# Substitutions in an antibody Fv against a Leucobacter protein

The target is an AbiEi antitoxin C-terminal domain-containing protein from Leucobacter.

Target sequence: MRPVAWPETPRVRLSALAPWLEERYVAIGLTAAWVWGAARSPGDPLQCSTVGRKRPPARRAPGVAVHEHALAAADFVRIGRESVTTQMRTLCDLLRSAGTFGVESRVACRILLAREPGGRRTVQAALDAGSSRHRRIATARLASL

Starting Fv, numbered sequentially along each chain: VH: EVQLQESGAELMKPGASVKISCKATGYTSTRLYIEWIKQRPGHSLEWIGEIDVNDGETYYNEKVKGKVTFTADASSNTAYMQLSSLTSEDSAVYYCARGLSYLDYWGQGTTLTVSS VL: DIELTQSPATLSVTPGDSVSLSCRASQSVHYLLHWYQQKSHESPRLLIKYASESLSGIPSRFSGSGSGTDFTLSINSVETEDFGVYFCQQGMEESLTFGGGTKLDIK

Here is the predicted structure of the unmutated complex.
Amino acid sequence: MRPVAWPETPRVRLSALAPWLEERYVAIGLTAAWVWGAARSPGDPLQCSTVGRKRPPARRAPGVAVHEHALAAADFVRIGRESVTTQMRTLCDLLRSAGTFGVESRVACRILLAREPGGRRTVQAALDAGSSRHRRIATARLASL
Amino acid sequence: EVQLQESGAELMKPGASVKISCKATGYTSTRLYIEWIKQRPGHSLEWIGEIDVNDGETYYNEKVKGKVTFTADASSNTAYMQLSSLTSEDSAVYYCARGLSYLDYWGQGTTLTVSS
Amino acid sequence: DIELTQSPATLSVTPGDSVSLSCRASQSVHYLLHWYQQKSHESPRLLIKYASESLSGIPSRFSGSGSGTDFTLSINSVETEDFGVYFCQQGMEESLTFGGGTKLDIK
């Protein structure tokens, strides 16, 4: 039984993912949102990315989805031995996600947006500087928050 | 200073094809989207479509499907729009503009005249 | 496609007047509505982005307001250089659309 006074921090959450991140992948998407305390669960499968535009392994471990995101050095941080996208990059990736913008993603985005000191304007600037994938829908999703 | 420079005015006969260019200079961002906009005399602005200059992905207004083809040369930051099977309805000024949600830099416009 | 309806089609004013130009969207575009000025024989020029955001180099007499479906461009104390056509544009959908324009004339 865990004492109630011990907070779950990004360091604690990210270290719990070590068996799947293996000191080589970056937590992304809703998994990253969970690390930052913006989602209730890290997801199943866990979402992560390679670094340096490396292709994902042909054979993947159960319980993890490995993506090939174009991550610049500024897009992620190392905490202990593992890595996660920054809160800004996490927010932008969720806004750009394919398919339906579900309640879990919308809630995570609202939490991450509320923490951004520059607000919507700064998030929009980050979207404008980034990837072409789903850029207009990401802008519309941001506006709806 | 960012500038978009379009190719010069064109006088064409019906049935021909024409290719209009749009070159970005002074642009320092890592990503460039070019929107193409048509304006007929006495009419409003009509969006034709866009091209991502960096990867060549295109999006067309459904109304111009089959009429227009976009290409780009990422090394020169140049976008191209080809119009085929020209008719008098294609006579217009054609603008290129850099596309975000809004259009902050505009070319000078290319006047296309199609006459028999 | 989202339709944008601008009114009035033409607005005749005396320099020094204050005016408001309307743009209405067929469905919500949130704050993703932008305003342009086009003078005779020139390319359009971005005046206001995101419904109300000012731009460097645009006179402060231009301001925008509204959200959702109803938007207004206001020009406080019109100057002779302001004559031309004003367009609104939505940037919410992949297919961008423009309003029909409001022509601002000298009276």

All structures and binding outcomes here are computed predictions, not measurements.

## VH Y102->R + VL Y50->L

The starting design is our first reference. VH Y102 in CDR-H3 has no consistent target contact, and VL Y50 in CDR-L2 only grazes target Q124.

Q: Which word fits this variant's predicted binding: stronger or weaker?

A: Much weaker, so the reference stays. The Fv no longer docks convincingly, which the sparse original contacts do not explain.

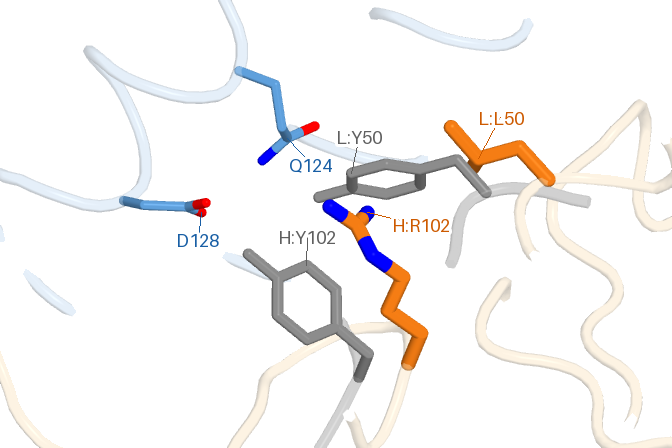
VL Y50->L + VH Y102->R near target Q124 and D128, with old side chains gray, new ones orange and target residues blue. These views use one predicted model apiece and draw its polar contacts as dashes; some don't hold up in repeat predictions, and the text doesn't count them.

## VH Y33->R

VH Y33 in CDR-H1 rests against target S132 and R135.

Q: Relative to the reference, would arginine be expected to raise or lower binding?

A: Raise it, most likely by a lot, and this becomes the reference. VH R33 keeps that packing and adds hydrogen bonds to target S132 and the backbone of D128 and G130. Elsewhere, VL E53 now packs against its salt-bridge partner, target R121. Arginine's long reach and hydrogen-bond donors probably suit this stretch of backbone well enough to outweigh the like charge of target R135 nearby.

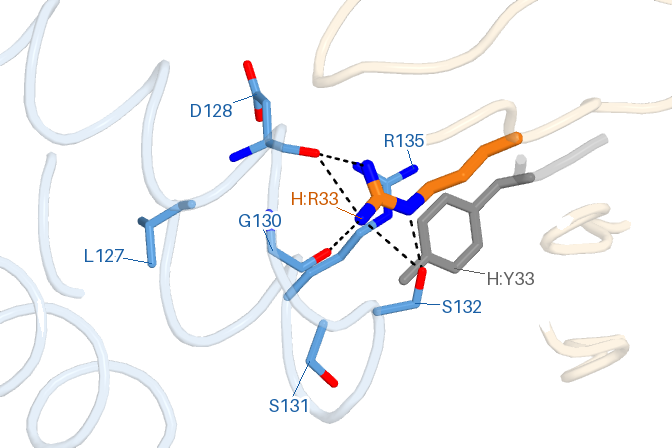
VH Y33->R beside target D128, G130, S132 and R135.

## VH L100->R + VL Y31->P

VH L100 in CDR-H3 contacts target D128, while VL Y31 in CDR-L1 lies against target R120 and A143.

Q: Is this variant predicted to be a poorer binder than the reference?

A: Yes, far poorer, and it is dropped. No reliable complex emerges, so there is no evidence that the arginine pairs with target D128. Proline removes an aromatic ring and may distort CDR-L1, but either substitution could be responsible.

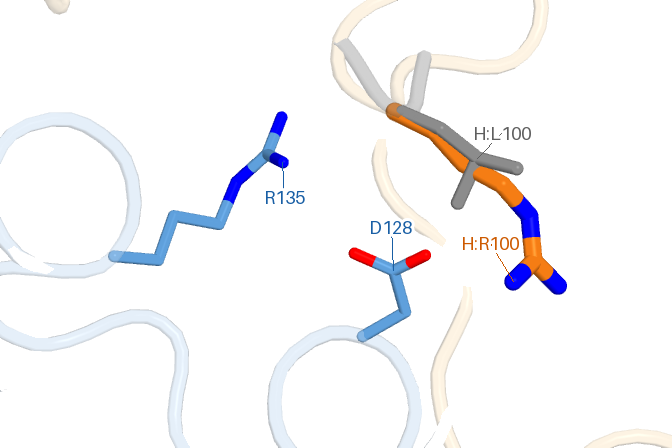
VH L100->R, overlaid on the reference pose near target D128 and R135.

## VH R33->A + VH E35->S

In CDR-H1, VH R33 hydrogen-bonds to target D128, G130 and S132, and VH E35 forms salt bridges with target R135 and R136.

Q: True or false: this pair weakens predicted binding.

A: True, it becomes much weaker, and the reference stands. The variant's position on the target is uncertain. These short, neutral side chains presumably cannot replace the hydrogen bonds and charge pairing, though we cannot separate the two losses.

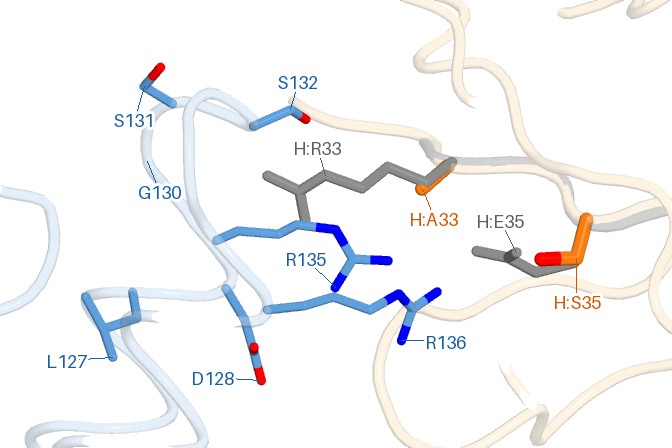
VH R33->A + VH E35->S, overlaid on the reference pose near target D128, G130, S132, R135 and R136.

## VH R31->M

VH R31 in CDR-H1 sits against target G130 and hydrogen-bonds to its backbone.

Q: Is the methionine variant's modelled binding better, worse or the same?

A: Far worse, so arginine stays. No clear binding mode remains. Methionine is also long and flexible, but its side chain has neither charge nor hydrogen-bond donors, suggesting that arginine's polar tip is what matters.

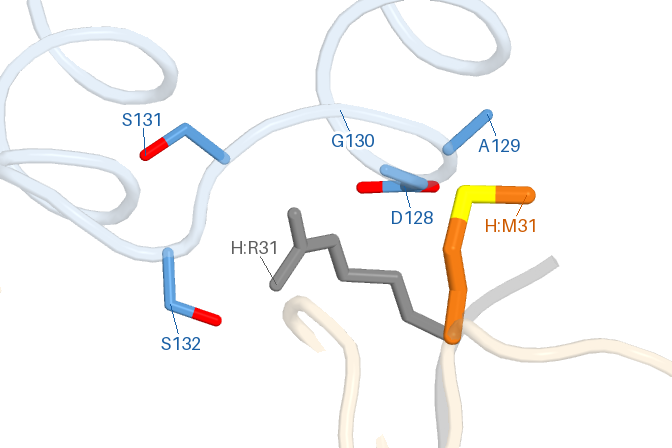
VH R31->M, placed on the reference pose beside target D128 through S132.

## VL Y31->K + VL E93->D

VL Y31 packs against target R120 and A143, while VL E93 in CDR-L3 just brushes target R136.

Q: Stronger or weaker: which describes this variant's computed binding?

A: Much weaker, and neither substitution is kept. The Fv cannot be placed reliably. Lost aromatic packing is a plausible cause, perhaps aggravated by lysine's positive charge near target R120, although the shorter aspartate may contribute.

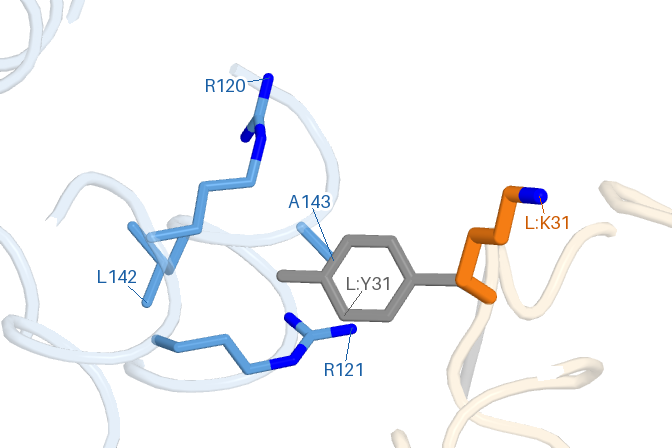
VL Y31->K, superimposed on the reference pose near target R120, R121 and A143.

## VH R33->H + VL Y31->V

VH R33 hydrogen-bonds to target D128, G130 and S132. Across the interface, VL Y31 meets target R120 and A143.

Q: Would these substitutions be expected to raise or lower binding?

A: Lower it, most likely sharply, so the reference is unchanged. There is no dependable pose to inspect. Histidine lacks arginine's reach and valine offers less surface than tyrosine, so both patches may suffer.

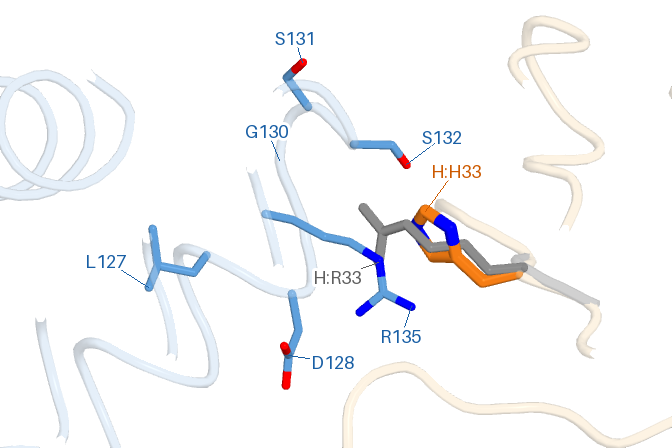
VH R33->H, overlaid on the reference pose near target D128, G130, S132 and R135.

## VH Y59->R + VL L32->R

VH Y59 in CDR-H2 hydrogen-bonds to the backbone of target S132. VL L32 in CDR-L1 nestles against T139 and A143 on a target helix.

Q: Is this variant a poorer binder than the reference in the prediction?

A: Yes, much poorer, and it is set aside. Its docking is unresolved. Arginine may fit badly on the small, uncharged patch that leucine covers, and extra positive charge could repel this arginine-rich site. Neither substitution is tested alone.

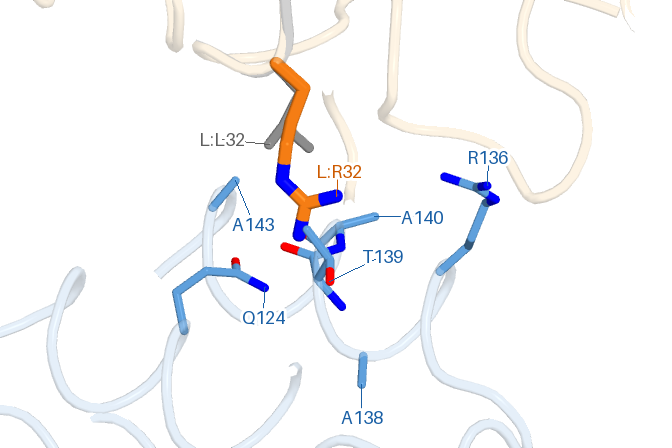
VL L32->R, placed on the reference pose near target T139, A140 and A143.

## VL H30->Y + VL L55->V

VL H30 in CDR-L1 lies against target A143 and S144. VL L55 in CDR-L2 makes no lasting target contact.

Q: True or false: this pair makes the Fv a weaker predicted binder.

A: False, it becomes stronger, and both substitutions enter the reference. VL Y30 touches the same residues as histidine did, and VL V55 still has no regular partner. The larger ring may cover the end of the helix better, but the unchanged contacts do not reveal which substitution helps.

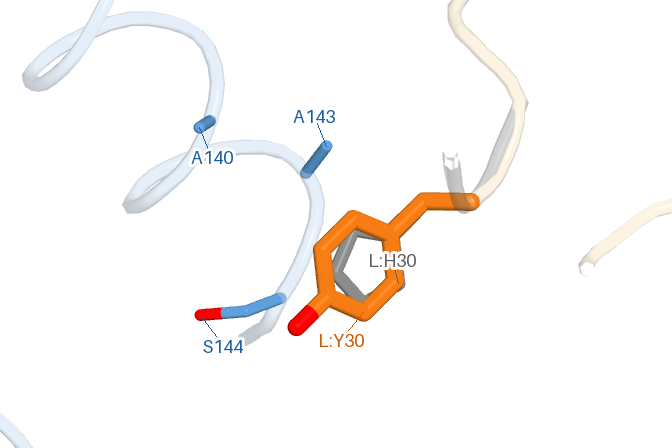
VL H30->Y beside target A140, A143 and S144.

## VH R31->M + VL Y30->W

VH R31 hydrogen-bonds to the backbone of target G130, and VL Y30 covers target A143 and S144.

Q: Is this variant expected to bind better than, worse than or the same as the reference?

A: Far worse, and it is discarded. No convincing complex forms. VH R31->M is damaging alone in the earlier variant and could account for this result, so we learn little about tryptophan.

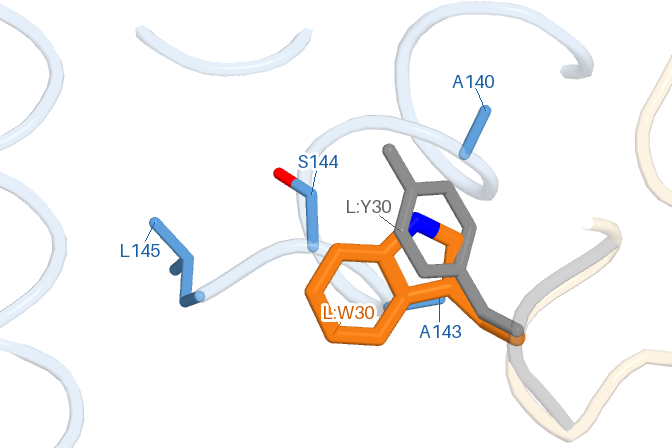
VL Y30->W, superimposed on the reference pose near target A140, A143 and S144.

## VH R31->N + VL Y31->N

VH R31 reaches the backbone of target G130, while VL Y31 rests on target R120 and A143.

Q: Pick the word for predicted binding with both asparagines: stronger or weaker?

A: Weaker by a wide margin, so the reference holds. The bound arrangement is unclear. Asparagine can donate hydrogen bonds, but it may be too short to replace arginine, too small to replace tyrosine, or both.

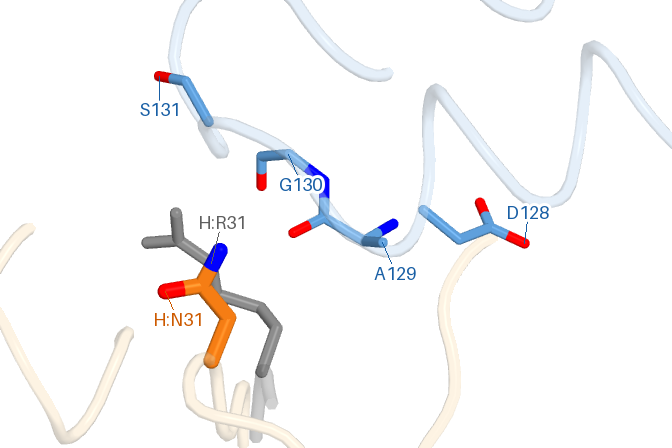
VH R31->N, overlaid on the reference pose beside target D128 through S131.

## VH R33->N + VL M92->W

VH R33 hydrogen-bonds to target D128, G130 and S132, and VL M92 in CDR-L3 leans on target A140.

Q: Should we expect this pair to raise or lower binding relative to the reference?

A: Lower it, most likely by a lot, and neither is carried forward. The Fv finds no trustworthy pose. Asparagine may fall short of the target backbone, and rigid tryptophan may crowd a spot that accommodates flexible methionine.

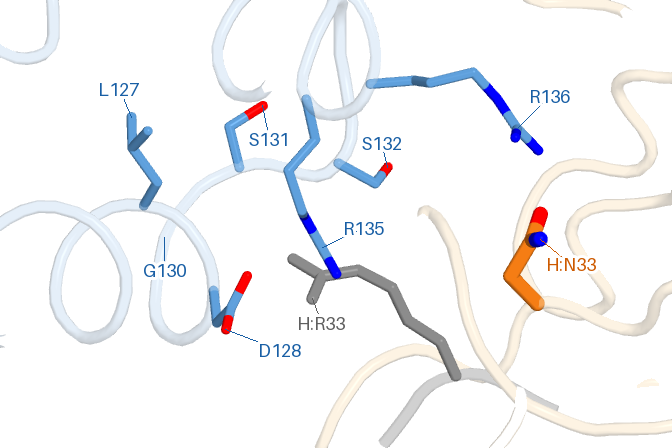
VH R33->N near target D128, G130, S132 and R135.

## VH R33->E + VL M92->T

Besides making its hydrogen bonds, VH R33 sits close to the like-charged target R135. VL M92 contacts target A140.

Q: Is this variant modelled as a poorer binder than the reference?

A: Yes, far poorer, and the reference stays. VH E33 packs against target S132 and forms a salt bridge with R135, but arginine's hydrogen bonds disappear. VH E35 and E50 also lose their bridges to target R135, and VH R31 loses its bond to target G130.

VL T92 only skims target R136 and A140. New contacts appear from VL L32 to target A140, VL Y50 to target Q124 and, through a backbone hydrogen bond, VL E94 to target R136. These gains apparently cannot repay the disrupted polar network, although threonine may share the blame.

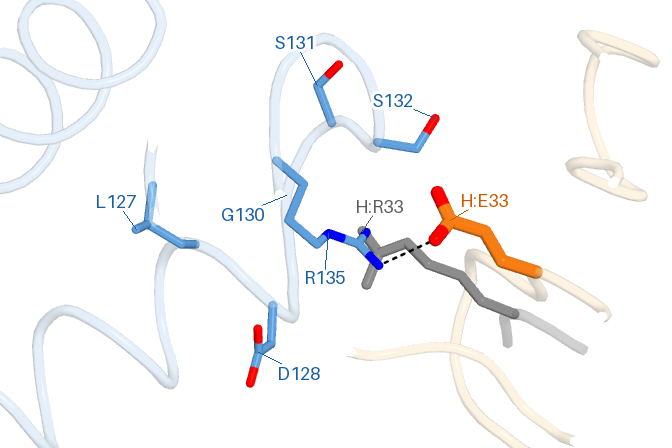
VH R33->E beside target D128, G130, S132 and R135.

## VL E93->G + VL L96->W

In CDR-L3, VL E93 lightly touches target R136, and VL L96 packs against the same arginine.

Q: True or false: these substitutions weaken computed binding.

A: False, it strengthens, and this becomes the reference. VL G93 still only grazes target R136, while VL W96 packs against it, now joined by framework residue VH W47. Broad aromatic faces suit arginine, which may explain the gain, but glycine could also help by relaxing the loop.

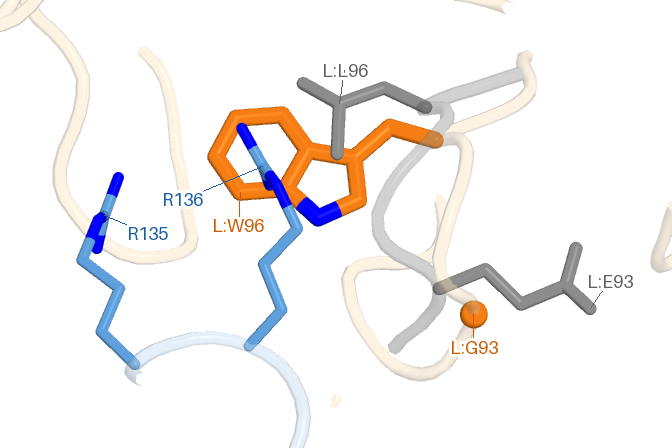
VL L96->W + VL E93->G near target R135 and R136.

## VL L32->H

VL L32 in CDR-L1 sits against target T139 and A143.

Q: Is predicted binding with histidine better, worse or the same?

A: Worse, so leucine stays. VL H32 retains target T139 but loses A143, which VL M92 picks up. VH E35 also loses its salt bridge to target R135. A flat, polar ring probably fits this patch less well than leucine and may shift the wider interface.

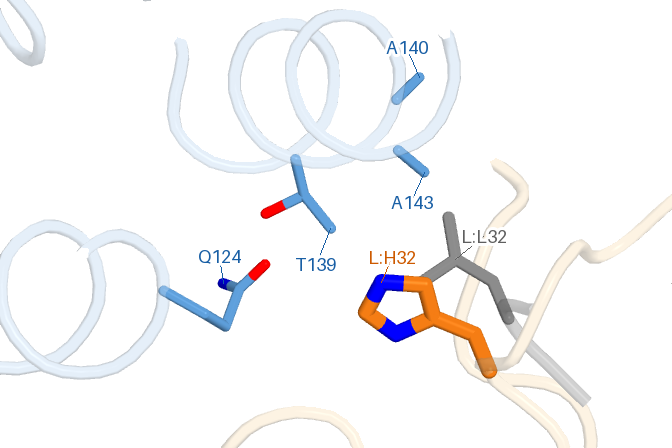
VL L32->H near target Q124, T139, A140 and A143.

## What this target wants from a binder

The best design carries VH Y33->R + VL H30->Y + VL L55->V + VL E93->G + VL L96->W and is predicted to bind far better than the start, with a confidently modelled interface.

Final sequence: VH: EVQLQESGAELMKPGASVKISCKATGYTSTRLRIEWIKQRPGHSLEWIGEIDVNDGETYYNEKVKGKVTFTADASSNTAYMQLSSLTSEDSAVYYCARGLSYLDYWGQGTTLTVSS VL: DIELTQSPATLSVTPGDSVSLSCRASQSVYYLLHWYQQKSHESPRLLIKYASESVSGIPSRFSGSGSGTDFTLSINSVETEDFGVYFCQQGMGESWTFGGGTKLDIK

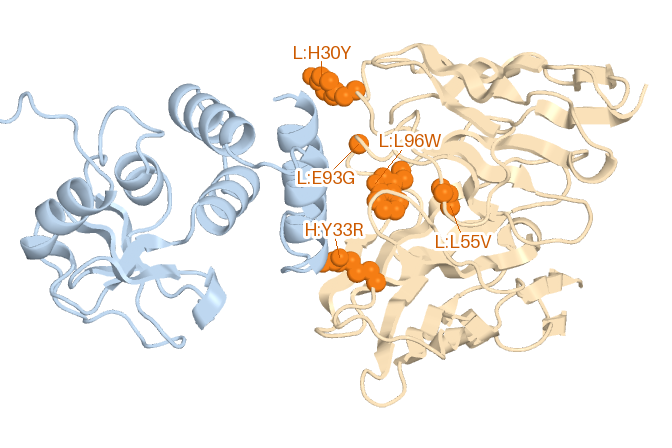
The final complex, with the target pale blue, the binder pale orange and side chains that differ from the start as orange spheres.

Around target D128 to S132, the predictions favor long hydrogen-bond donors. VH R31 and R33 have the clearest support, each from a single substitution. VH D52 adds a hydrogen bond to target S132, and VH L100 packs against target D128.

At target R135 and R136, they favor the acidic partners VH E35 and E50, with the aromatic VL W96 and VH W47 against R136. Along target T139 to S144, they favor aromatic or nonpolar packing from VL Y30, Y31, L32 and M92, while VL E53 pairs with target R121 nearby. The evidence for VL Y30, Y31, M92 and W96 comes only from paired substitutions.

The predictions argue against replacing VH R31 or R33, putting polar or charged side chains at VL 32, or giving up the ring at VL 31. They also caution against choosing by charge alone: at VH 33, an arginine that reaches the target backbone is favored even beside a target arginine.